Side-chain preferences of a minibinder against a SPOR domain-containing protein

The starting design is a 91-residue minibinder that lays its second and third helices against a SPOR domain-containing protein from Anaeromyxobacter. All structures and binding outcomes here are computed, not measured.

Target: MARIPMEAFEEGTEIVRVYLAARLEEAQAVEQALDGAGLEYGAETEDLAPPSAFRARRRGVGFWLDAPDADRGVEALERAGLVAGLVRR

Starting design: STRSDYEGLAKLLKKLQREAKKPGITVDDLKALMAAVPNASNVLNELAEQADEAGNPALEYKIDALSNSFTEFYVKLRRMVRRARMRAAAQ

Co-folded model of the target and the binder:
Amino acid sequence: MARIPMEAFEEGTEIVRVYLAARLEEAQAVEQALDGAGLEYGAETEDLAPPSAFRARRRGVGFWLDAPDADRGVEALERAGLVAGLVRR
Amino acid sequence: STRSDYEGLAKLLKKLQREAKKPGITVDDLKALMAAVPNASNVLNELAEQADEAGNPALEYKIDALSNSFTEFYVKLRRMVRRARMRAAAQ
Repeated sequence: MARIPMEAFEEGTEIVRVYLAARLEEAQAVEQALDGAGLEYGAETEDLAPPSAFRARRRGVGFWLDAPDADRGVEALERAGLVAGLVRR
Repeated sequence: STRSDYEGLAKLLKKLQREAKKPGITVDDLKALMAAVPNASNVLNELAEQADEAGNPALEYKIDALSNSFTEFYVKLRRMVRRARMRAAAQ
């Protein structure tokens, strides 16, 4: 029985997307709220909506947390009034 | 005009991208570049609305594409700043 080393996984922690910011001013506010809560987060460019034949695909900033931090993150975002971009997993 | 403002913002993005690539750029310089991006993005959102109201889908398409480029640049700058701060903290 051969076992493949798992060194490709730096950490087995599951990450979840908690917010998709359609505007960069909103993305700044998300960063401020998550920093204020003492949370580490990832930020990546992501599609906001499916493209159409007549319009460029709109992209926003997706915010990701380790799964154990997700509830704290969502609470911090809600407390800051950032609810429009909240996403579930 | 909407198109003239769009062209100015397209030139601004190229200028900011060139600034970000300069040898010897500091963390503070990167933060200054990053601070300029959300305002430009807000203007692009307004221009897209203007193009839509004017029935100009070709221009609206270009404005949306430029808006996406500013968003990608924001994320790239953020990574550059975070990486530089993490290196400083490790020393």

Binder helix 2 meets the target helix bearing Leu24, Glu25 and Gln28. Helix 3 runs from the target's arginine-rich stretch, Arg55 to Arg59, across its strands toward Glu31 and Glu44. Each mutant is built on the running best, initially this design.

The first mutant combines Ser41Tyr, Glu60Trp and Asn68Val. Ser41 touches target Leu24, Glu60 pairs with target Arg55, and Asn68 hydrogen-bonds to the target backbone at Arg57 and Arg59. With these changes included, the binder is predicted to fall far short of the start. No reliable pose emerges, perhaps because polar contacts are lost.

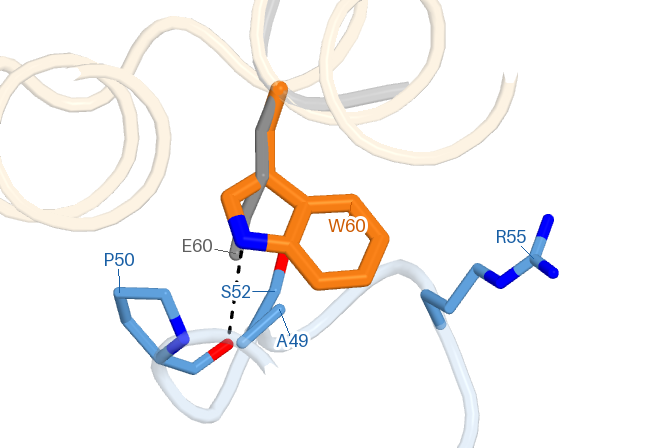
Glu60Trp near target Ser52 and Arg55, with the old binder overlaid on the new pose (old side chain gray, new orange, target blue). These views use one predicted model apiece and draw its polar contacts as dashes; some don't hold up in repeat predictions, and the text doesn't count them.

Tyr74Trp replaces a helix 3 ring that lies against target Leu24, Ala27 and Gln28 and hydrogen-bonds to Glu31. The change seems to help predicted binding and is kept. Tryptophan loses the hydrogen bond but also reaches target Val61, suggesting that the larger ring better fills this largely nonpolar site.

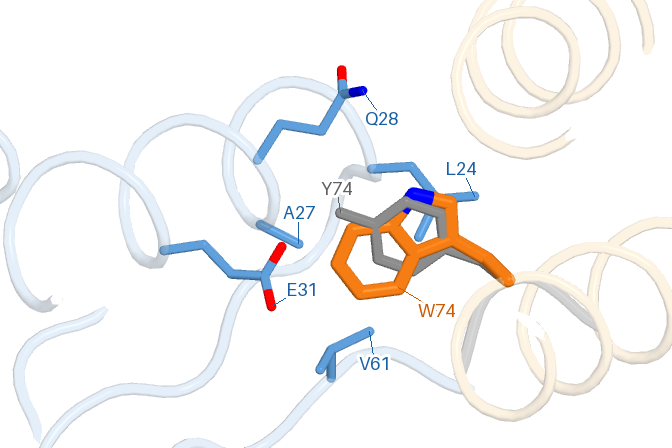
Tyr74Trp among target Leu24, Ala27, Gln28, Glu31 and Val61.

Arg82Ala shortens a helix 3 residue with no lasting target contact. Swapping it in is expected to leave binding about equal, and it is set aside. Alanine touches target Arg3, but binder Arg78 now approaches that like charge, possibly cancelling any benefit.

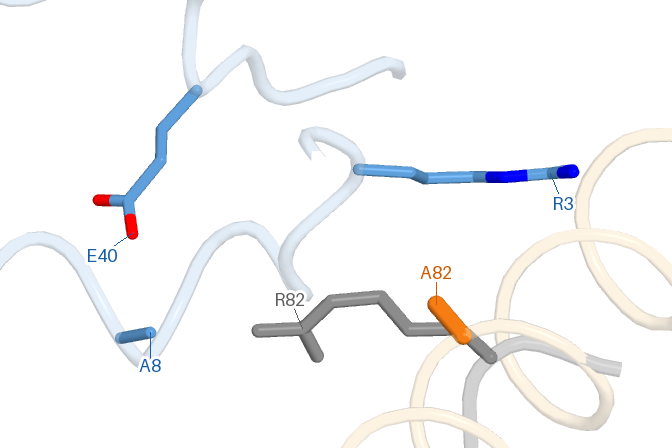
Arg82Ala with target Arg3, Ala8 and Glu40.

Val75Leu enlarges a residue seated on target strand residues Glu44, Thr45 and Val61. The computed outcome against the running best is a loss. Leucine trades target Val61 for Ala43, and binder Thr71 leaves target Gly60, as though the longer side chain unseats the helix.

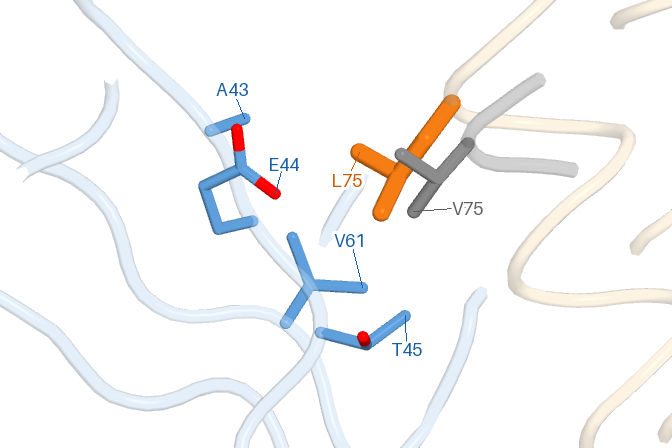
Val75Leu against target Ala43, Glu44, Thr45 and Val61.

Asn42Asp, Asn68Ile and Arg83Glu come together. Asn42 hydrogen-bonds to target Arg23 and Glu25, Asn68 holds the target backbone, and Arg83 has no steady partner. With these changes, the binder is predicted to underperform the running best by far. It cannot be placed confidently; a nonpolar residue at 68 is again a suspect, though not an isolated one.

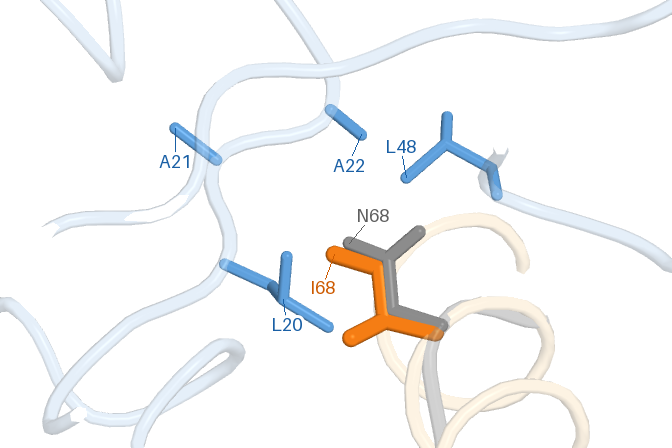
Asn68Ile near target Leu20, Ala21, Ala22 and Leu48, with the old binder overlaid on the new pose.

The next mutant carries Pro38Val, Arg78Gly and Arg79Asp. Pro38, in helix 2, touches target Leu24, while the arginines form salt bridges with target Glu31 and Glu44 respectively. The changes seem to help predicted binding greatly, and all are kept. Val38 covers target Leu24 and Glu25, and target Arg3 now pairs with binder Asp79 and hydrogen-bonds to the backbone of binder Val75. Removing two bulky cations plausibly admits Arg3, although no single change can be credited.

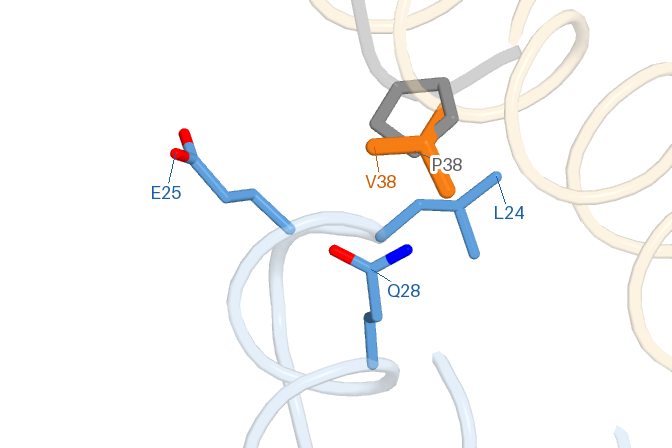
Pro38Val beside target Leu24, Glu25 and Gln28.

Tyr61Phe, Ser67Tyr and Asn68Gln alter residues contacting target Ala56, Arg58 and Arg59. Swapping them in should leave predicted binding level, so the running best stands. Phe61 loses contact, Tyr67 bonds to the backbone of target Leu24, and Gln68 retains the bond to target Arg59. Gains and losses may balance.

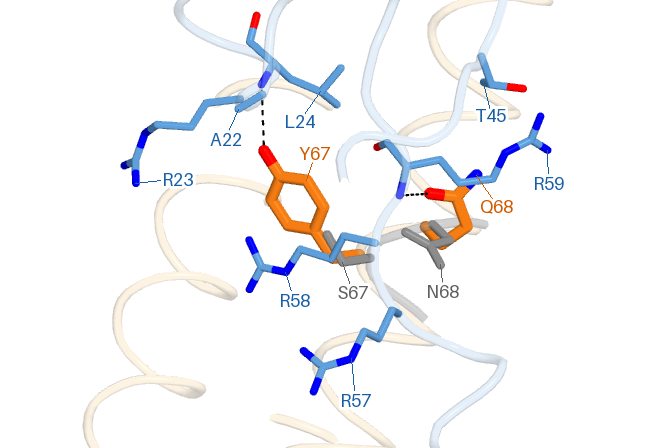
Asn68Gln and Ser67Tyr with target Leu24, Arg58 and Arg59.

Asn68Gln returns with Phe70Leu and Arg85Lys. Asn68 lies against target Arg58 and Arg59, Phe70 grazes target Leu24, and Arg85 lacks a steady contact. The modelled outcome is a wash. Gln68 rests on target Arg59 without the backbone bond, so that bond appears dispensable here.

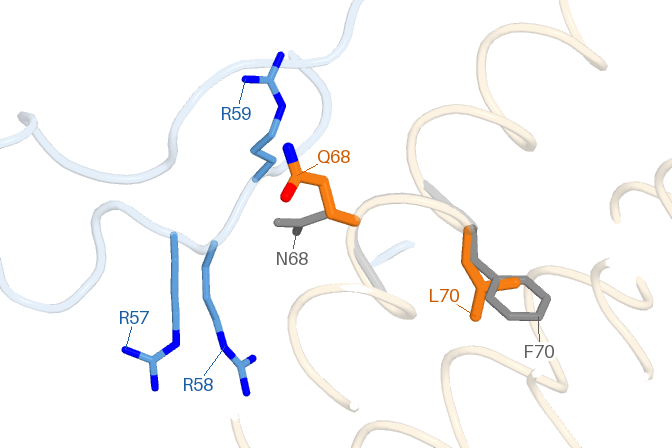
Asn68Gln and Phe70Leu with target Arg57, Arg58 and Arg59.

Val38Ser, Glu49Asn and Glu72Trp follow. Val38 covers target Leu24 and Glu25, Glu49 brushes target Arg23, and Glu72 touches target Thr45 and pairs with Arg59. So changed, the binder is expected to underperform the running best. Ser38 exchanges its packing for a hydrogen bond to target Gln28, and Trp72 forfeits the salt bridge; either could contribute.

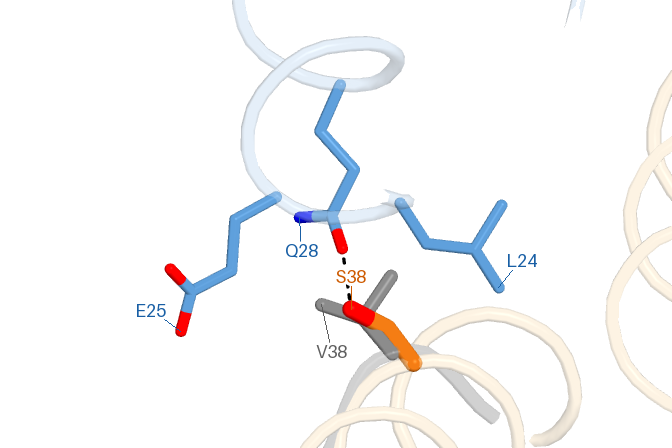
Val38Ser beside target Leu24, Glu25 and Gln28.

Glu60Asn, Ser67Glu and Phe70Tyr affect, respectively, a salt bridge to target Arg55, a hydrogen bond to Arg58 and a glancing contact with Leu24. They seem to do little for predicted binding. Asn60 still lies against target Arg55, but both polar links disappear, suggesting that neither is essential.

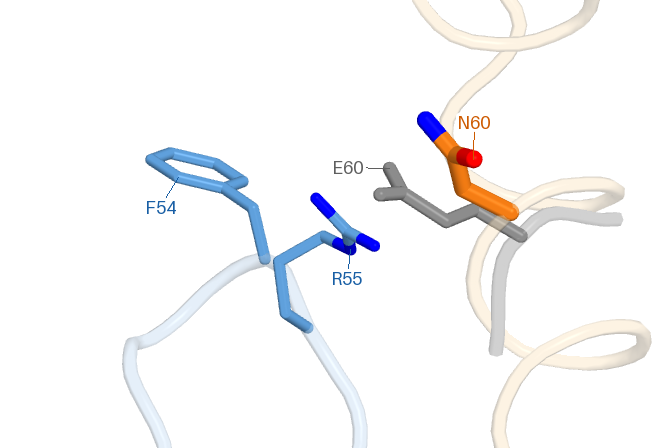
Glu60Asn with target Phe54 and Arg55.

Val38Leu, Asp52Asn and Glu72Ala revisit the contacts with target Leu24, Glu25, Thr45 and Arg59, while Asp52 has no regular partner. Swapping them in is predicted to give a comparable binder. Leu38 extends to target Gln28, and Ala72 loses the bridge to target Arg59, which is either unimportant or compensated.

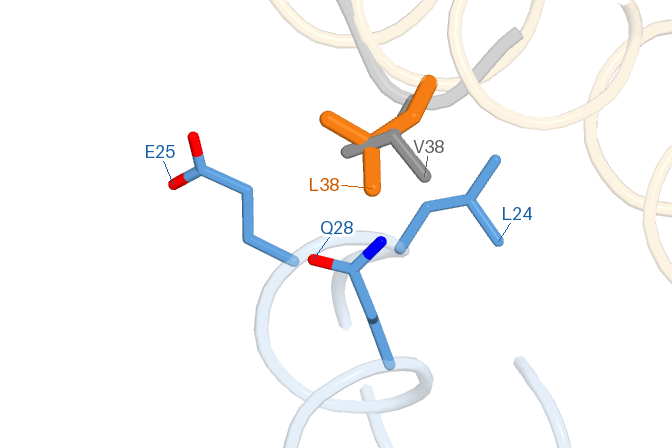
Val38Leu beside target Leu24, Glu25 and Gln28.

Another mutant joins Val37Ala, Val75Ala and Arg85Met. Val37 skims target Leu24, Val75 sits on the target strands, and Arg85 is unengaged. The computed outcome is a loss. Ala75 keeps its backbone bond to target Arg3 but gives up the strand packing, a likely cause, and binder Trp74 loses target Gln28 and Phe63.

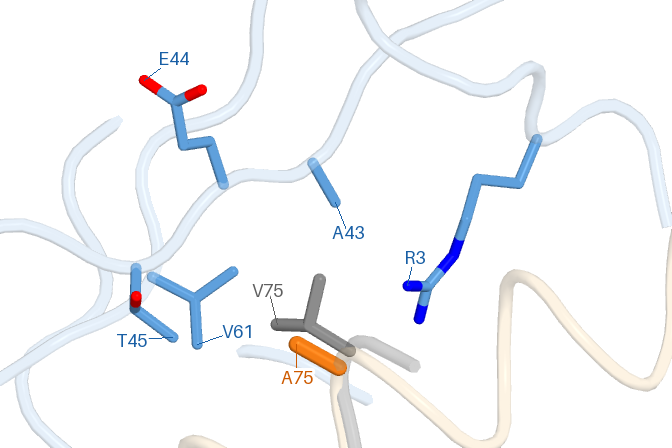
Val75Ala with target Arg3, Glu44, Thr45 and Val61.

Arg85Lys alone replaces that same unengaged arginine. With it, the binder is predicted to track the running best closely. Lysine preserves the charge and only brushes target Met1, consistent with a peripheral position.

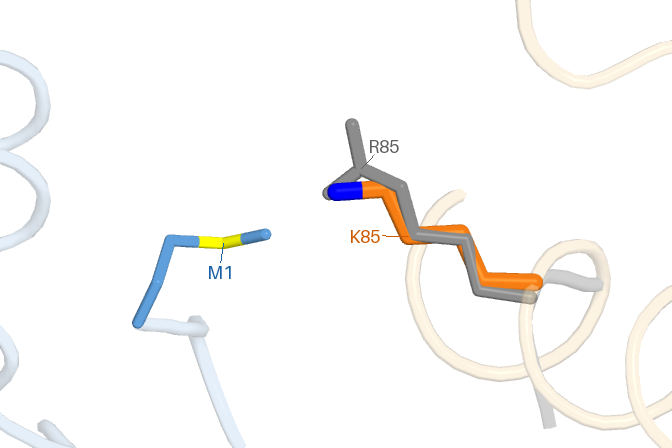
Arg85Lys near target Met1.

Ala35Gln and Ala65Leu accompany Arg82Ala. Neither original alanine has a steady contact, while Arg82 by now touches target Ile4 and pairs with Glu40. The changes seem to help modelled binding and are carried forward. Gln35 hydrogen-bonds to target Gln28, Leu65 grazes target Ala56, and Ala82 nestles against target Arg3, Ile4 and Pro5. Binder Arg83 and Met86 also reach that proline. A small residue at 82 may let this loop approach once binder Arg78 is gone, but its share is not isolated.

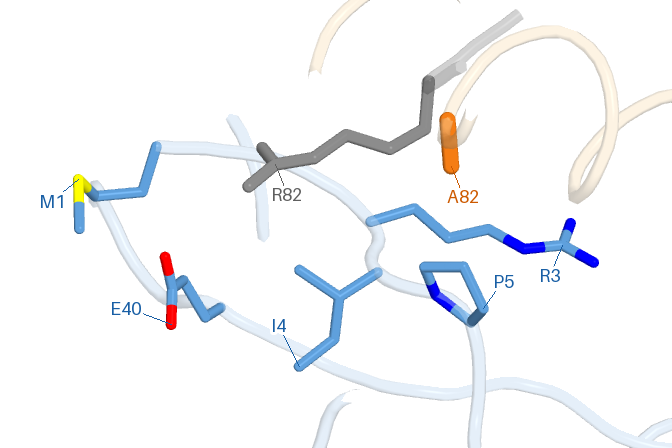
Arg82Ala with target Arg3, Ile4, Pro5 and Glu40.

Thr71Met lengthens a residue touching target Leu24 and Gly60. Swapping it in is expected to leave affinity much the same. Methionine adds target Arg23 and Arg59, but binder Asp64 and Asn68 release target Arg58, probably an even exchange.

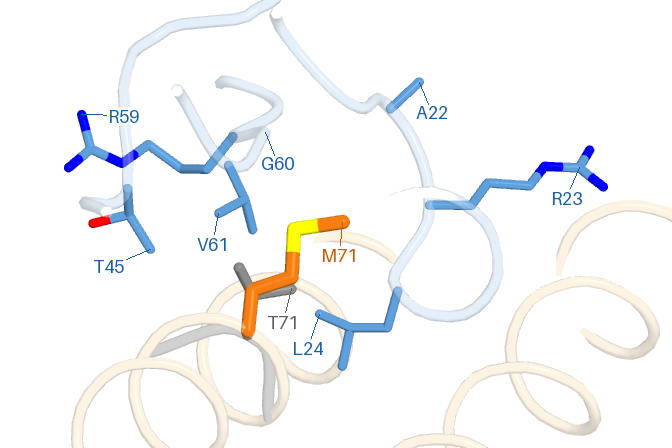
Thr71Met among target Arg23, Leu24, Arg59 and Gly60.

Val37Tyr, Gly78Gln and Arg83Tyr are combined. Val37 and Gly78 lightly touch target Leu24 and Arg3 respectively, and Arg83 meets target Pro5 and pairs with Glu7. The predicted outcome is a loss. Gln78 hydrogen-bonds to target Arg3 and Glu31, yet binder Val75 loses its backbone bond to that arginine, suggesting that a side chain at 78 crowds it.

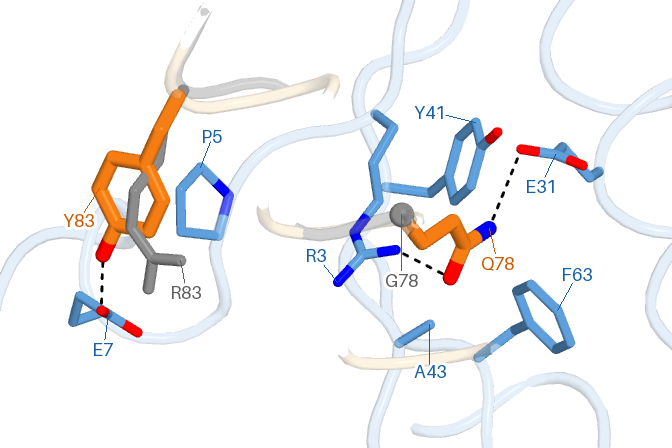
Gly78Gln and Arg83Tyr with target Arg3, Pro5, Glu7 and Glu31.

Val37Gly, Asn68Glu and Asp79Glu alter a faint contact with target Leu24, the backbone bonds to Arg57 and Arg59, and the salt bridge to Arg3. With them, the binder is predicted to trail the running best. Glu68 substitutes salt bridges for its backbone bonds, while Glu79 scarcely touches target Arg3. Geometry may matter more than charge alone, and Gly37 could also loosen helix 2.

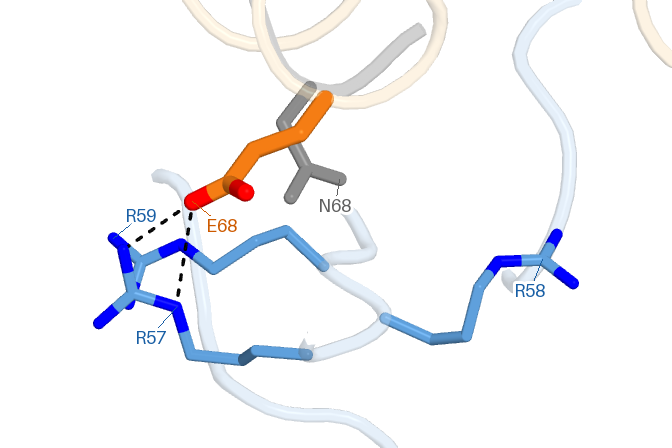
Asn68Glu with target Arg57, Arg58 and Arg59.

The best design overall carries Ala35Gln, Pro38Val, Ala65Leu, Tyr74Trp, Arg78Gly, Arg79Asp and Arg82Ala. It has a confidently modelled interface and is predicted to bind far better than the start.

Final design: STRSDYEGLAKLLKKLQREAKKPGITVDDLKALMQAVVNASNVLNELAEQADEAGNPALEYKIDLLSNSFTEFWVKLGDMVARARMRAAAQ

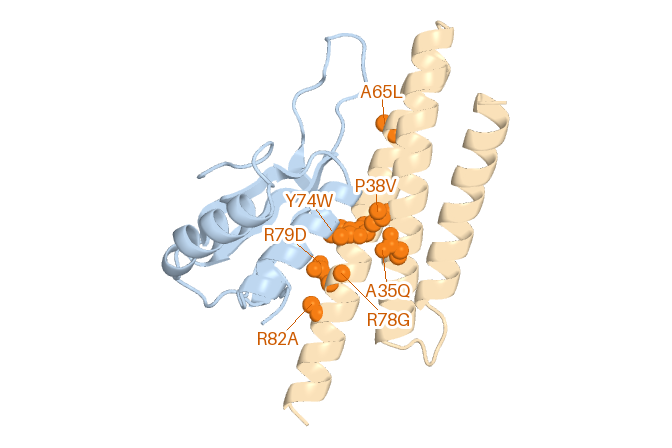
The final complex, with the target pale blue, the binder pale orange and side chains that differ from the start as orange spheres.

The predictions favor an interface carried by binder helix 3, with tryptophan at 74 against target Leu24, Val61 and Phe63, and valine at 75 on the strands. They also favor room and complementary charge for the target's N-terminal loop, supplied by binder Gly78, Asp79 and Ala82, although these gains come from combined changes. Binder position 38 appears to suit valine or leucine, and 68 a neutral amide, while the unvaried Asp64 pairs with target Arg55 and Arg58. Binder positions 60, 67, 70 and 85 look tolerant. The predictions argue against leucine at 75 and, less certainly, against alanine there, serine at 38, nonpolar or acidic residues at 68, and bulk or positive charge at 78 and 79.